Side-chain changes in a nanobody designed against CheW

The target is the chemotaxis protein CheW from Bacilli: MEDVRKFIVFTLKNQSYGVDVSQVHSIERLQKVTEVPRTASFIKGVIYLRGNTIPVIDLRERLWIGQTDTTDESRFLIVEIKGMQVGLLVDAANEVLDIGAEAIEPPPEMIAGVEARYLEGVAKLKEELLILLDLEHILDMEEVQEVKQAIN

The starting nanobody, numbered sequentially along its chain, is: QVQLQESGGGLVQPGGSLRLSCAASGFTFSGFAMNWVRQAPGEGREWVSSIYRNDDDTYYADSVKGRFTIARDNVKNTLYLLMDSLKSDDTAVYYCARSITIPPGDIGFFDSWGQGTQVTVSS

Structure prediction before any mutation:
């Protein structure tokens, strides 16, 4: 059988994005974020989830695509980045899609205002484009250390 | 390869009871949420119930709350649906599905499905 990858599809500012399901621990409804002082602006703070403190990253701010208010459709994607559990704030989380490896192309230098350094690839679907995030590059090691210090 | 196999369906009179089972293999069962979904003839899929990794984290659609009980046995890798006080509206194919932990009822995130078992409630 051909290799098929499963992706969580989510939305940032009316554009569809994907992350590999294997990298997602859970999808959560919004809860109140406790702000943490002296952190980078894209770090919204922390949430408490099933006995764990989880730092929250605003992906819109991280990817430089602008700010909008959260809605009832907003979600946290709980993922692991460089060994650290992180909540990614997204505008909506929609579904799981199966995508064949052959349908994934390298990202252009920039797409939808997002630089390729944050991207794993692009998949062409019937009527839309799916932008695949590279979770390992959402935070660098210095940023990971900053977040770890802030939540301890 | 993830495998989910439902059993226990059948024909039952209104007011009767059934127990559905779903045998799971090919993955670490205790690490996933498990779900029941049903589909009546000519209808869309309807979420029925979910159980997170702990037995205490159970959720039900309003249409079945109080009548159905979801349970899991992480030693035997088996999901159950105990169905009491069955009505004709409960007639459907019942599917077992795996997911990561998600807000209840969001079927679009179920990543692996069983073949289904038929439940028919008729007088």
């Amino acid at each position: 059988m051909e290799d098929v990858r499963k992706f969580i599809v989510f939305t940032l500012k009316n554009q569809s994005y994907g992350v590999d399901v294997s990298q997602v621990h859970s999808i959560e409804r919004l809860q109140k974020v406790t702000e943490v002082p002296r952190t980078a602006s894209f770090i919204k703070g922390v949430i408490y989830l099933r006995g764990n403190t989880i730092p929250v990253i605003d992906l819109r701010e991280r990817l430089w695509i602008g700010q909008t208010d959260t809605t009832d459709e907003s979600r946290f994607l709980i993922v692991e980045i460089k060994g650290m559990q992180v909540g990614l704030l997204v505008d909506a989380a929609n579904e799981v899609l199966d995508i064949g490896a052959e349908a994934i192309e390298p990202p252009p230098e920039m797409i939808a205002g997002v630089e390729a350094r944050y991207l794993e690839g692009v998949a062409k679907l019937k009527e839309e484009l799916l932008i695949l995030l590279d979770l390992e590059h959402i935070l660098d090691m210095e940023e990971v250390q900053e977040v770890k210090q802030a939540i301890n | 390869q993830v495998q989910l196999q439902e059993s226990g369906g059948g024909l039952v009179q209104p007011g009767g009871s059934l127990r559905l089972s779903c045998a799971a293999s090919g993955f670490t069962f205790s690490g996933f949420a498990m779900n029941w979904v049903r589909q009546a003839p000519g209808e869309g899929r309807e979420w029925v119930s979910s159980i997170y990794r702990n037995d205490d984290d159970t959720y039900y659609a309003d249409s079945v709350k109080g009548r159905f009980t979801i349970a899991r046995d992480n030693v035997k890798n088996t999901l159950y649906l105990l169905m009491d006080s069955l009505k004709s509206d409960d007639t459907a194919v019942y599917y077992c599905a795996r997911s990561i932990t998600i807000p209840p009822g969001d079927i679009g995130f179920f990543d692996s499905w069983g073949q289904g078992t038929q439940v028919t409630v008729s007088s």

All structures and effects on binding described here are computed, not measured in an experiment.

The first variant makes the change F109V in the nanobody's CDR3 loop, where Phe109 rests against the target's Ile8, Ile27, Ala93, Asn94, Glu95 and Val96. It comes out behind the starting design in the prediction, with no reliable bound position. Valine is hydrophobic, but it is short and branches next to the backbone, so it may fit this patch poorly.

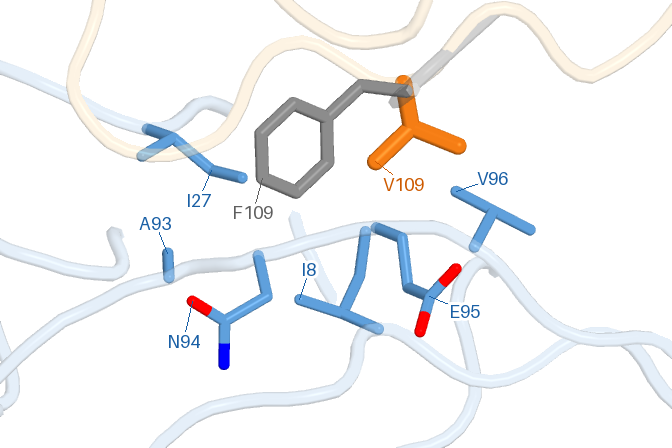
F109V laid onto the earlier pose, with the old side chain gray, the new one orange and target residues, including Ile8, Ile27 and Val96, blue. In every panel, a dashed line is a polar contact in that particular model; the discussion ignores those that don't recur across predictions.

The starting design remains the current lead, and F109I offers isoleucine to the same patch. Predicted affinity is lower, and the binding geometry is uncertain. Isoleucine has one more carbon than valine but shares its early branch, which suggests that shape matters here.

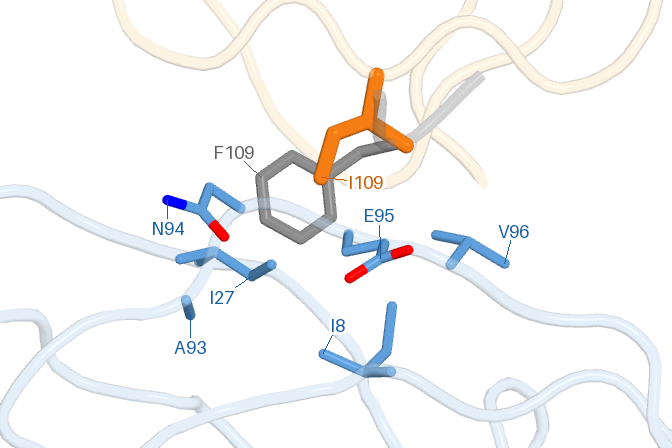
F109I beside the target's Ile8, Ile27 and Ala93 through Val96.

F109Y keeps the ring that meets those target residues and adds a hydroxyl. This is expected to hurt binding. The variant cannot be placed with confidence, but a longer, polar tip could be hard to accommodate among the target's isoleucines and valine.

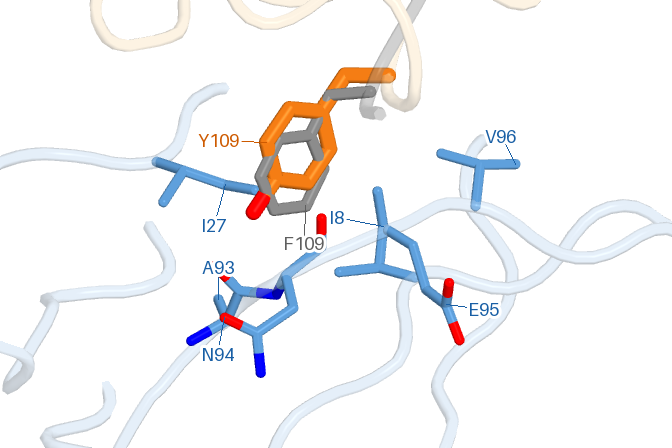
F109Y with target residues including Ile8, Ile27 and Val96.

P103V replaces a CDR3 proline that touches the target's Ile27 and Arg29. Predicted binding is about the same, so the proline stays. Valine touches only Ile27, and the nanobody shifts. Its Tyr59 meets the target's Arg50, its Ile100 trades the target's Val24 and Ile27 for Lys6 and Val21, and its Thr101 loses a backbone hydrogen bond to Ile27. These gains and losses may roughly cancel.

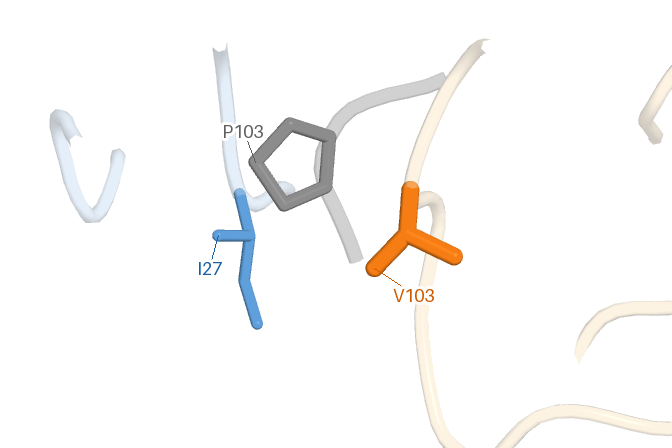
P103V near the target's Ile27, with the old binder laid onto the new pose.

G108I adds a side chain to the binder's Gly108, whose backbone hydrogen-bonds to that of the target's Val96. The variant is predicted to bind more weakly, and no dependable complex emerges. Glycine may allow a close approach or a backbone bend that isoleucine cannot.

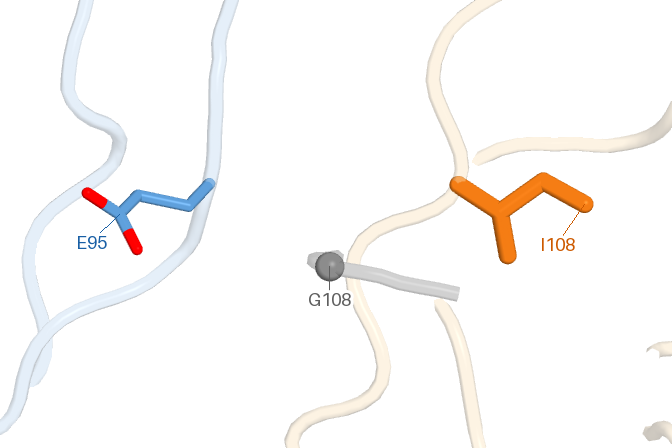
G108I laid onto the earlier pose, next to the target's Glu95.

F109K puts lysine in place of the ring lying against the target's Ile8, Ile27 and Ala93 through Val96. The result is a predicted loss, with the docking left unresolved. A likely cost is bringing a charge onto a partly hydrophobic surface.

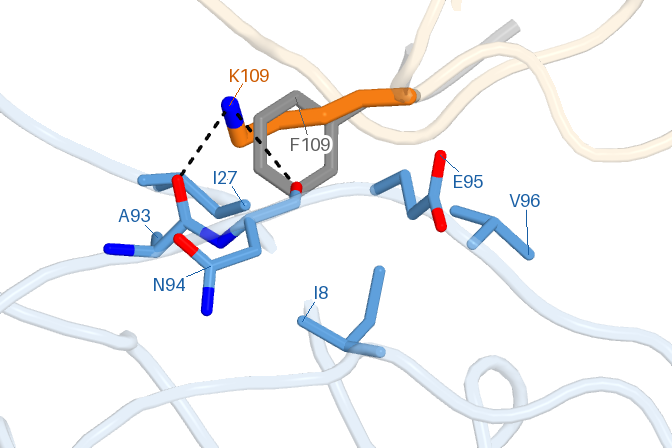
F109K among target residues including Ile8, Ile27 and Glu95.

D106E lengthens the binder's Asp106, a CDR3 residue with no consistent target contact. The variant comes out ahead in the prediction and becomes the current lead. Glu106 forms a salt bridge with the target's Arg75. Since the charge is unchanged, the extra methylene probably supplies the reach that aspartate lacks.

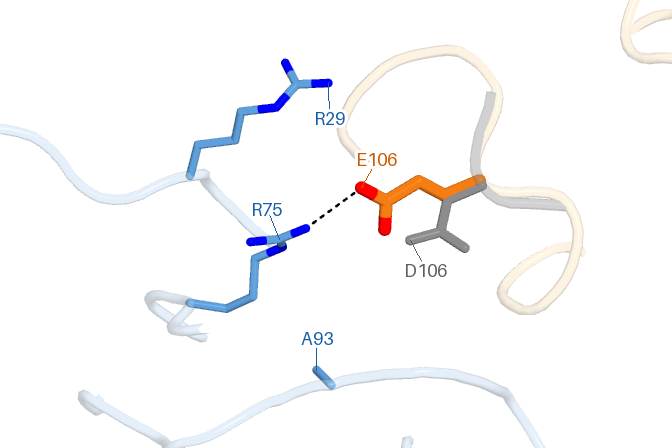
D106E with the target's Arg29, Arg75 and Ala93.

With Glu106 in place, G108I is tried again, replacing the glycine that pairs with the backbone of the target's Val96. Predicted affinity is far lower than for the current lead, and the bound arrangement is unclear. The new salt bridge does not appear to make a bulky residue here any easier to tolerate.

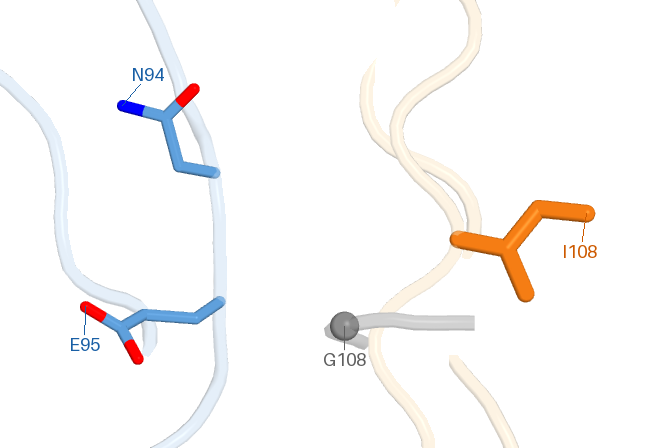
G108I laid onto the earlier pose, beside the target's Asn94 and Glu95.

T101D alters a CDR3 threonine that touches the target's Ser26 and shares a backbone hydrogen bond with its Ile27. The change is expected to help, and it joins D106E in the current lead. Asp101 keeps the hydrogen bond and gives up the Ser26 contact, while the binder's Glu106 gains a second salt bridge, to the target's Arg29. That bridge may contribute, as may extra negative charge facing a surface with several arginines.

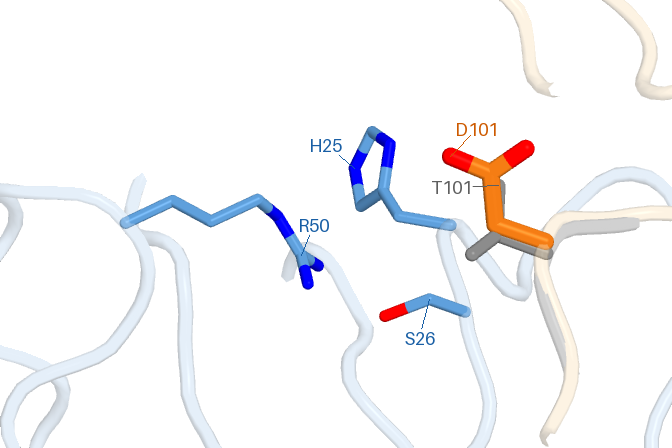
T101D with the target's His25, Ser26 and Arg50.

Next door, I100S substitutes serine for an isoleucine that lies against the target's Val24, Ser26 and Ile27. This brings a large predicted loss, with no trustworthy placement of the nanobody. A small polar side chain probably cannot replace the hydrophobic contact that isoleucine provides.

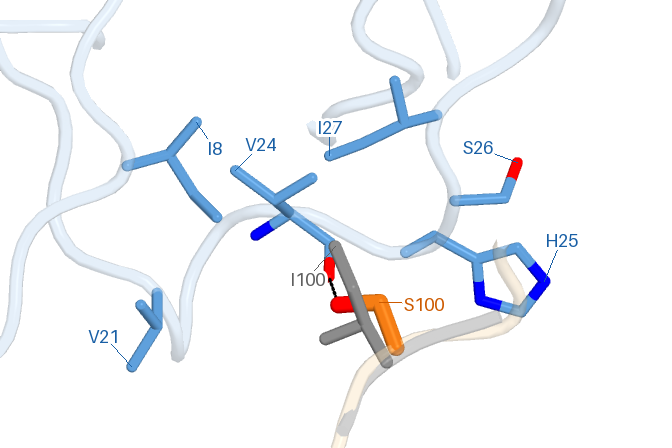
I100S with the target's Ile8, Val21 and Val24 through Ile27.

D111K reverses the charge of Asp111 in CDR3, which touches the target's Lys6 and Val96 and hydrogen-bonds to Lys6 through its backbone. The variant falls far behind in the prediction. Its contacts cannot be read reliably, but repulsion between the new lysine and the target's Lys6 is a plausible cause.

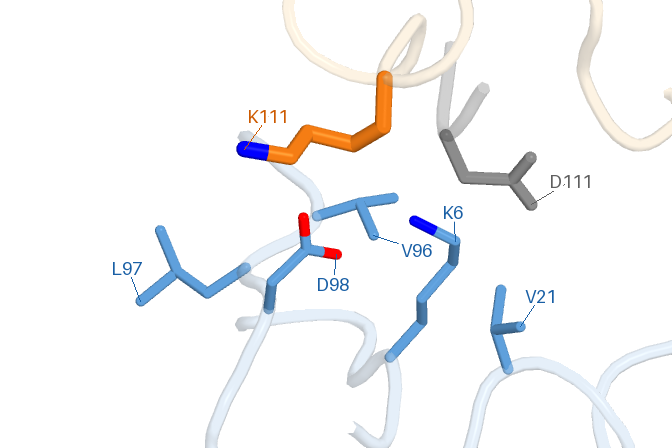
D111K with target residues including Lys6, Val96 and Asp98.

F109L returns to the phenylalanine that contacts the target's Ile8, Ile27 and Ala93 through Val96. This variant is predicted to bind much more tightly and becomes the current lead. Leu109 touches only Ile27, Asn94 and Glu95, and the binder's Glu106 loses its bridge to the target's Arg29, so the contacts alone do not explain the gain. Leucine branches farther from the backbone than valine or isoleucine, is uncharged and is smaller than an aromatic residue, which may give an easier fit. The other replacements here lack Asp101 and Glu106, however, so the comparison is imperfect.

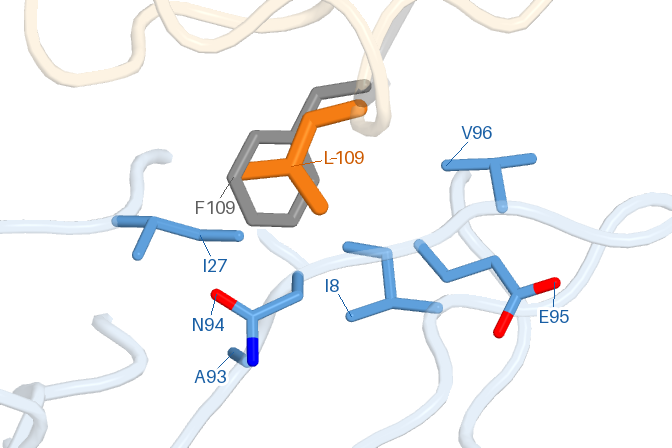
F109L beside the target's Ile8, Ile27 and Ala93 through Val96.

I102W introduces tryptophan where Ile102 of CDR3 touches the target's Ile27. Predicted affinity is much lower. Tryptophan still touches Ile27, leaving no obvious explanation in the contacts, though its bulk may strain the loop without finding new partners.

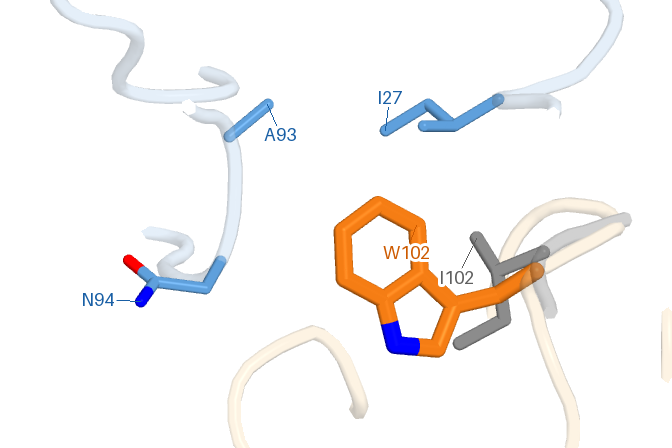
I102W with the target's Ile27, Ala93 and Asn94.

At the base of CDR3, R98Y replaces an arginine that only grazes the target's Lys6. The change is expected to hurt considerably. Tyr98 makes no lasting target contact. The binder's Leu109 now reaches the target's Val96, while its Asp111 swaps the backbone hydrogen bond to Lys6 for a salt bridge and sits near the target's like-charged Asp98. Arg98 may therefore matter indirectly, by supporting the loop or balancing nearby negative charge.

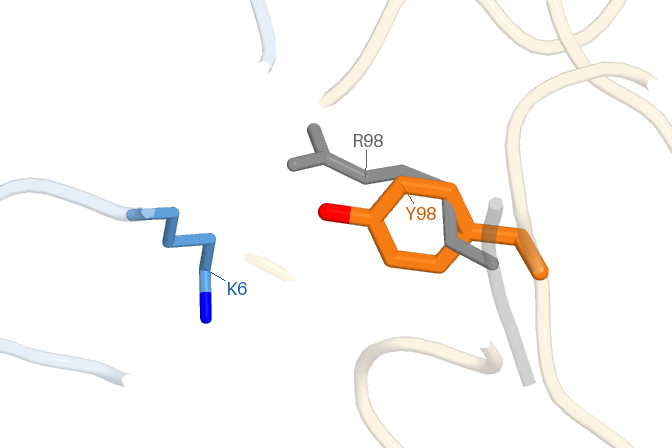
R98Y with the target's Lys6.

P103E places glutamate at the proline that meets the target's Ile27 and Arg29. It comes out behind the current lead in the prediction. Glu103 touches Arg29 and forms a salt bridge with it, but loses Ile27. Proline and valine both hold that hydrophobic contact, so it may be worth more than the added charge pair.

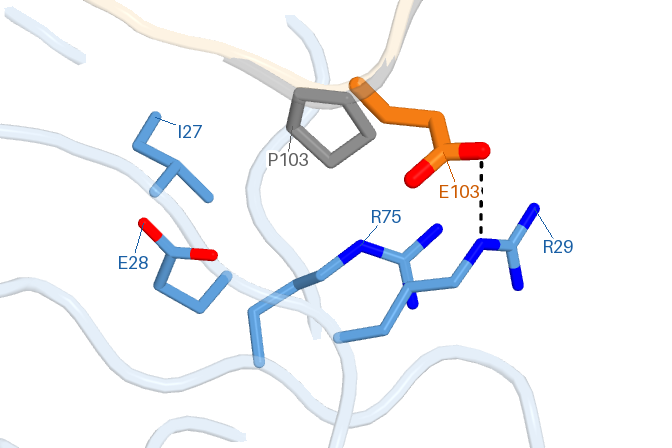
P103E with the target's Ile27, Glu28, Arg29 and Arg75.

I100L exchanges the isoleucine against the target's Val24, Ser26 and Ile27 for its isomer. Predicted affinity is essentially unchanged, and the current lead keeps isoleucine. Leucine retains Val24 and picks up the target's Val21 in place of Ser26 and Ile27. Together with the serine result, this suggests that hydrophobic bulk matters more here than exact shape.

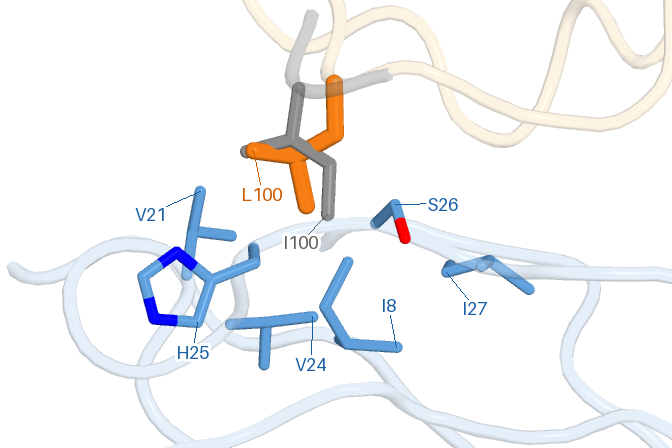
I100L with the target's Ile8, Val21 and Val24 through Ile27.

The best design overall carries T101D, D106E and F109L, has a confidently modelled interface and is predicted to bind far more tightly than the start: QVQLQESGGGLVQPGGSLRLSCAASGFTFSGFAMNWVRQAPGEGREWVSSIYRNDDDTYYADSVKGRFTIARDNVKNTLYLLMDSLKSDDTAVYYCARSIDIPPGEIGLFDSWGQGTQVTVSS

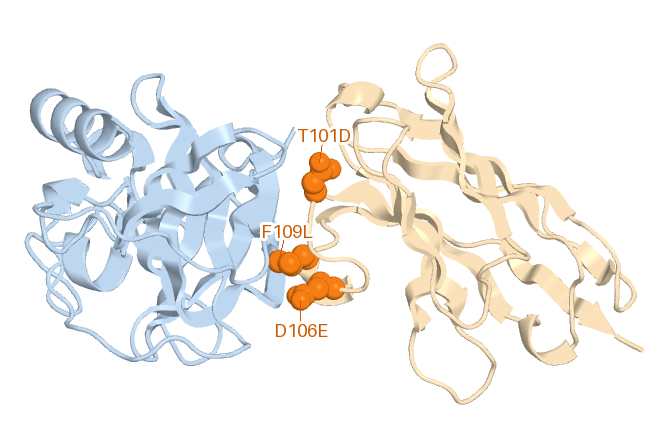
The final complex, with the target pale blue, the binder pale orange and the side chains changed by T101D, D106E and F109L as orange spheres.

The predictions favor a binder whose CDR3 pairs with two CheW strands through backbone hydrogen bonds, from position 101 to the target's Ile27 and from Gly108 to its Val96. In the final model, Arg53 of CDR2 adds a hydrogen bond to the backbone of the target's His25. Around the target's Ile27, the preference is for moderately sized hydrophobic side chains on the binder: isoleucine or leucine at 100, isoleucine at 102, proline or valine at 103 and leucine at 109. Acidic residues are favored at 101, 106 and 111, with glutamate at 106 long enough to reach the target's Arg75, and the binder's Arg98 appears worth keeping despite its slight contact.

The same predictions argue against tyrosine at 98, serine at 100, tryptophan at 102, glutamate at 103, isoleucine at 108 and lysine at 111. At 109, they disfavor branching next to the backbone, a hydroxyl on the ring and a positive charge.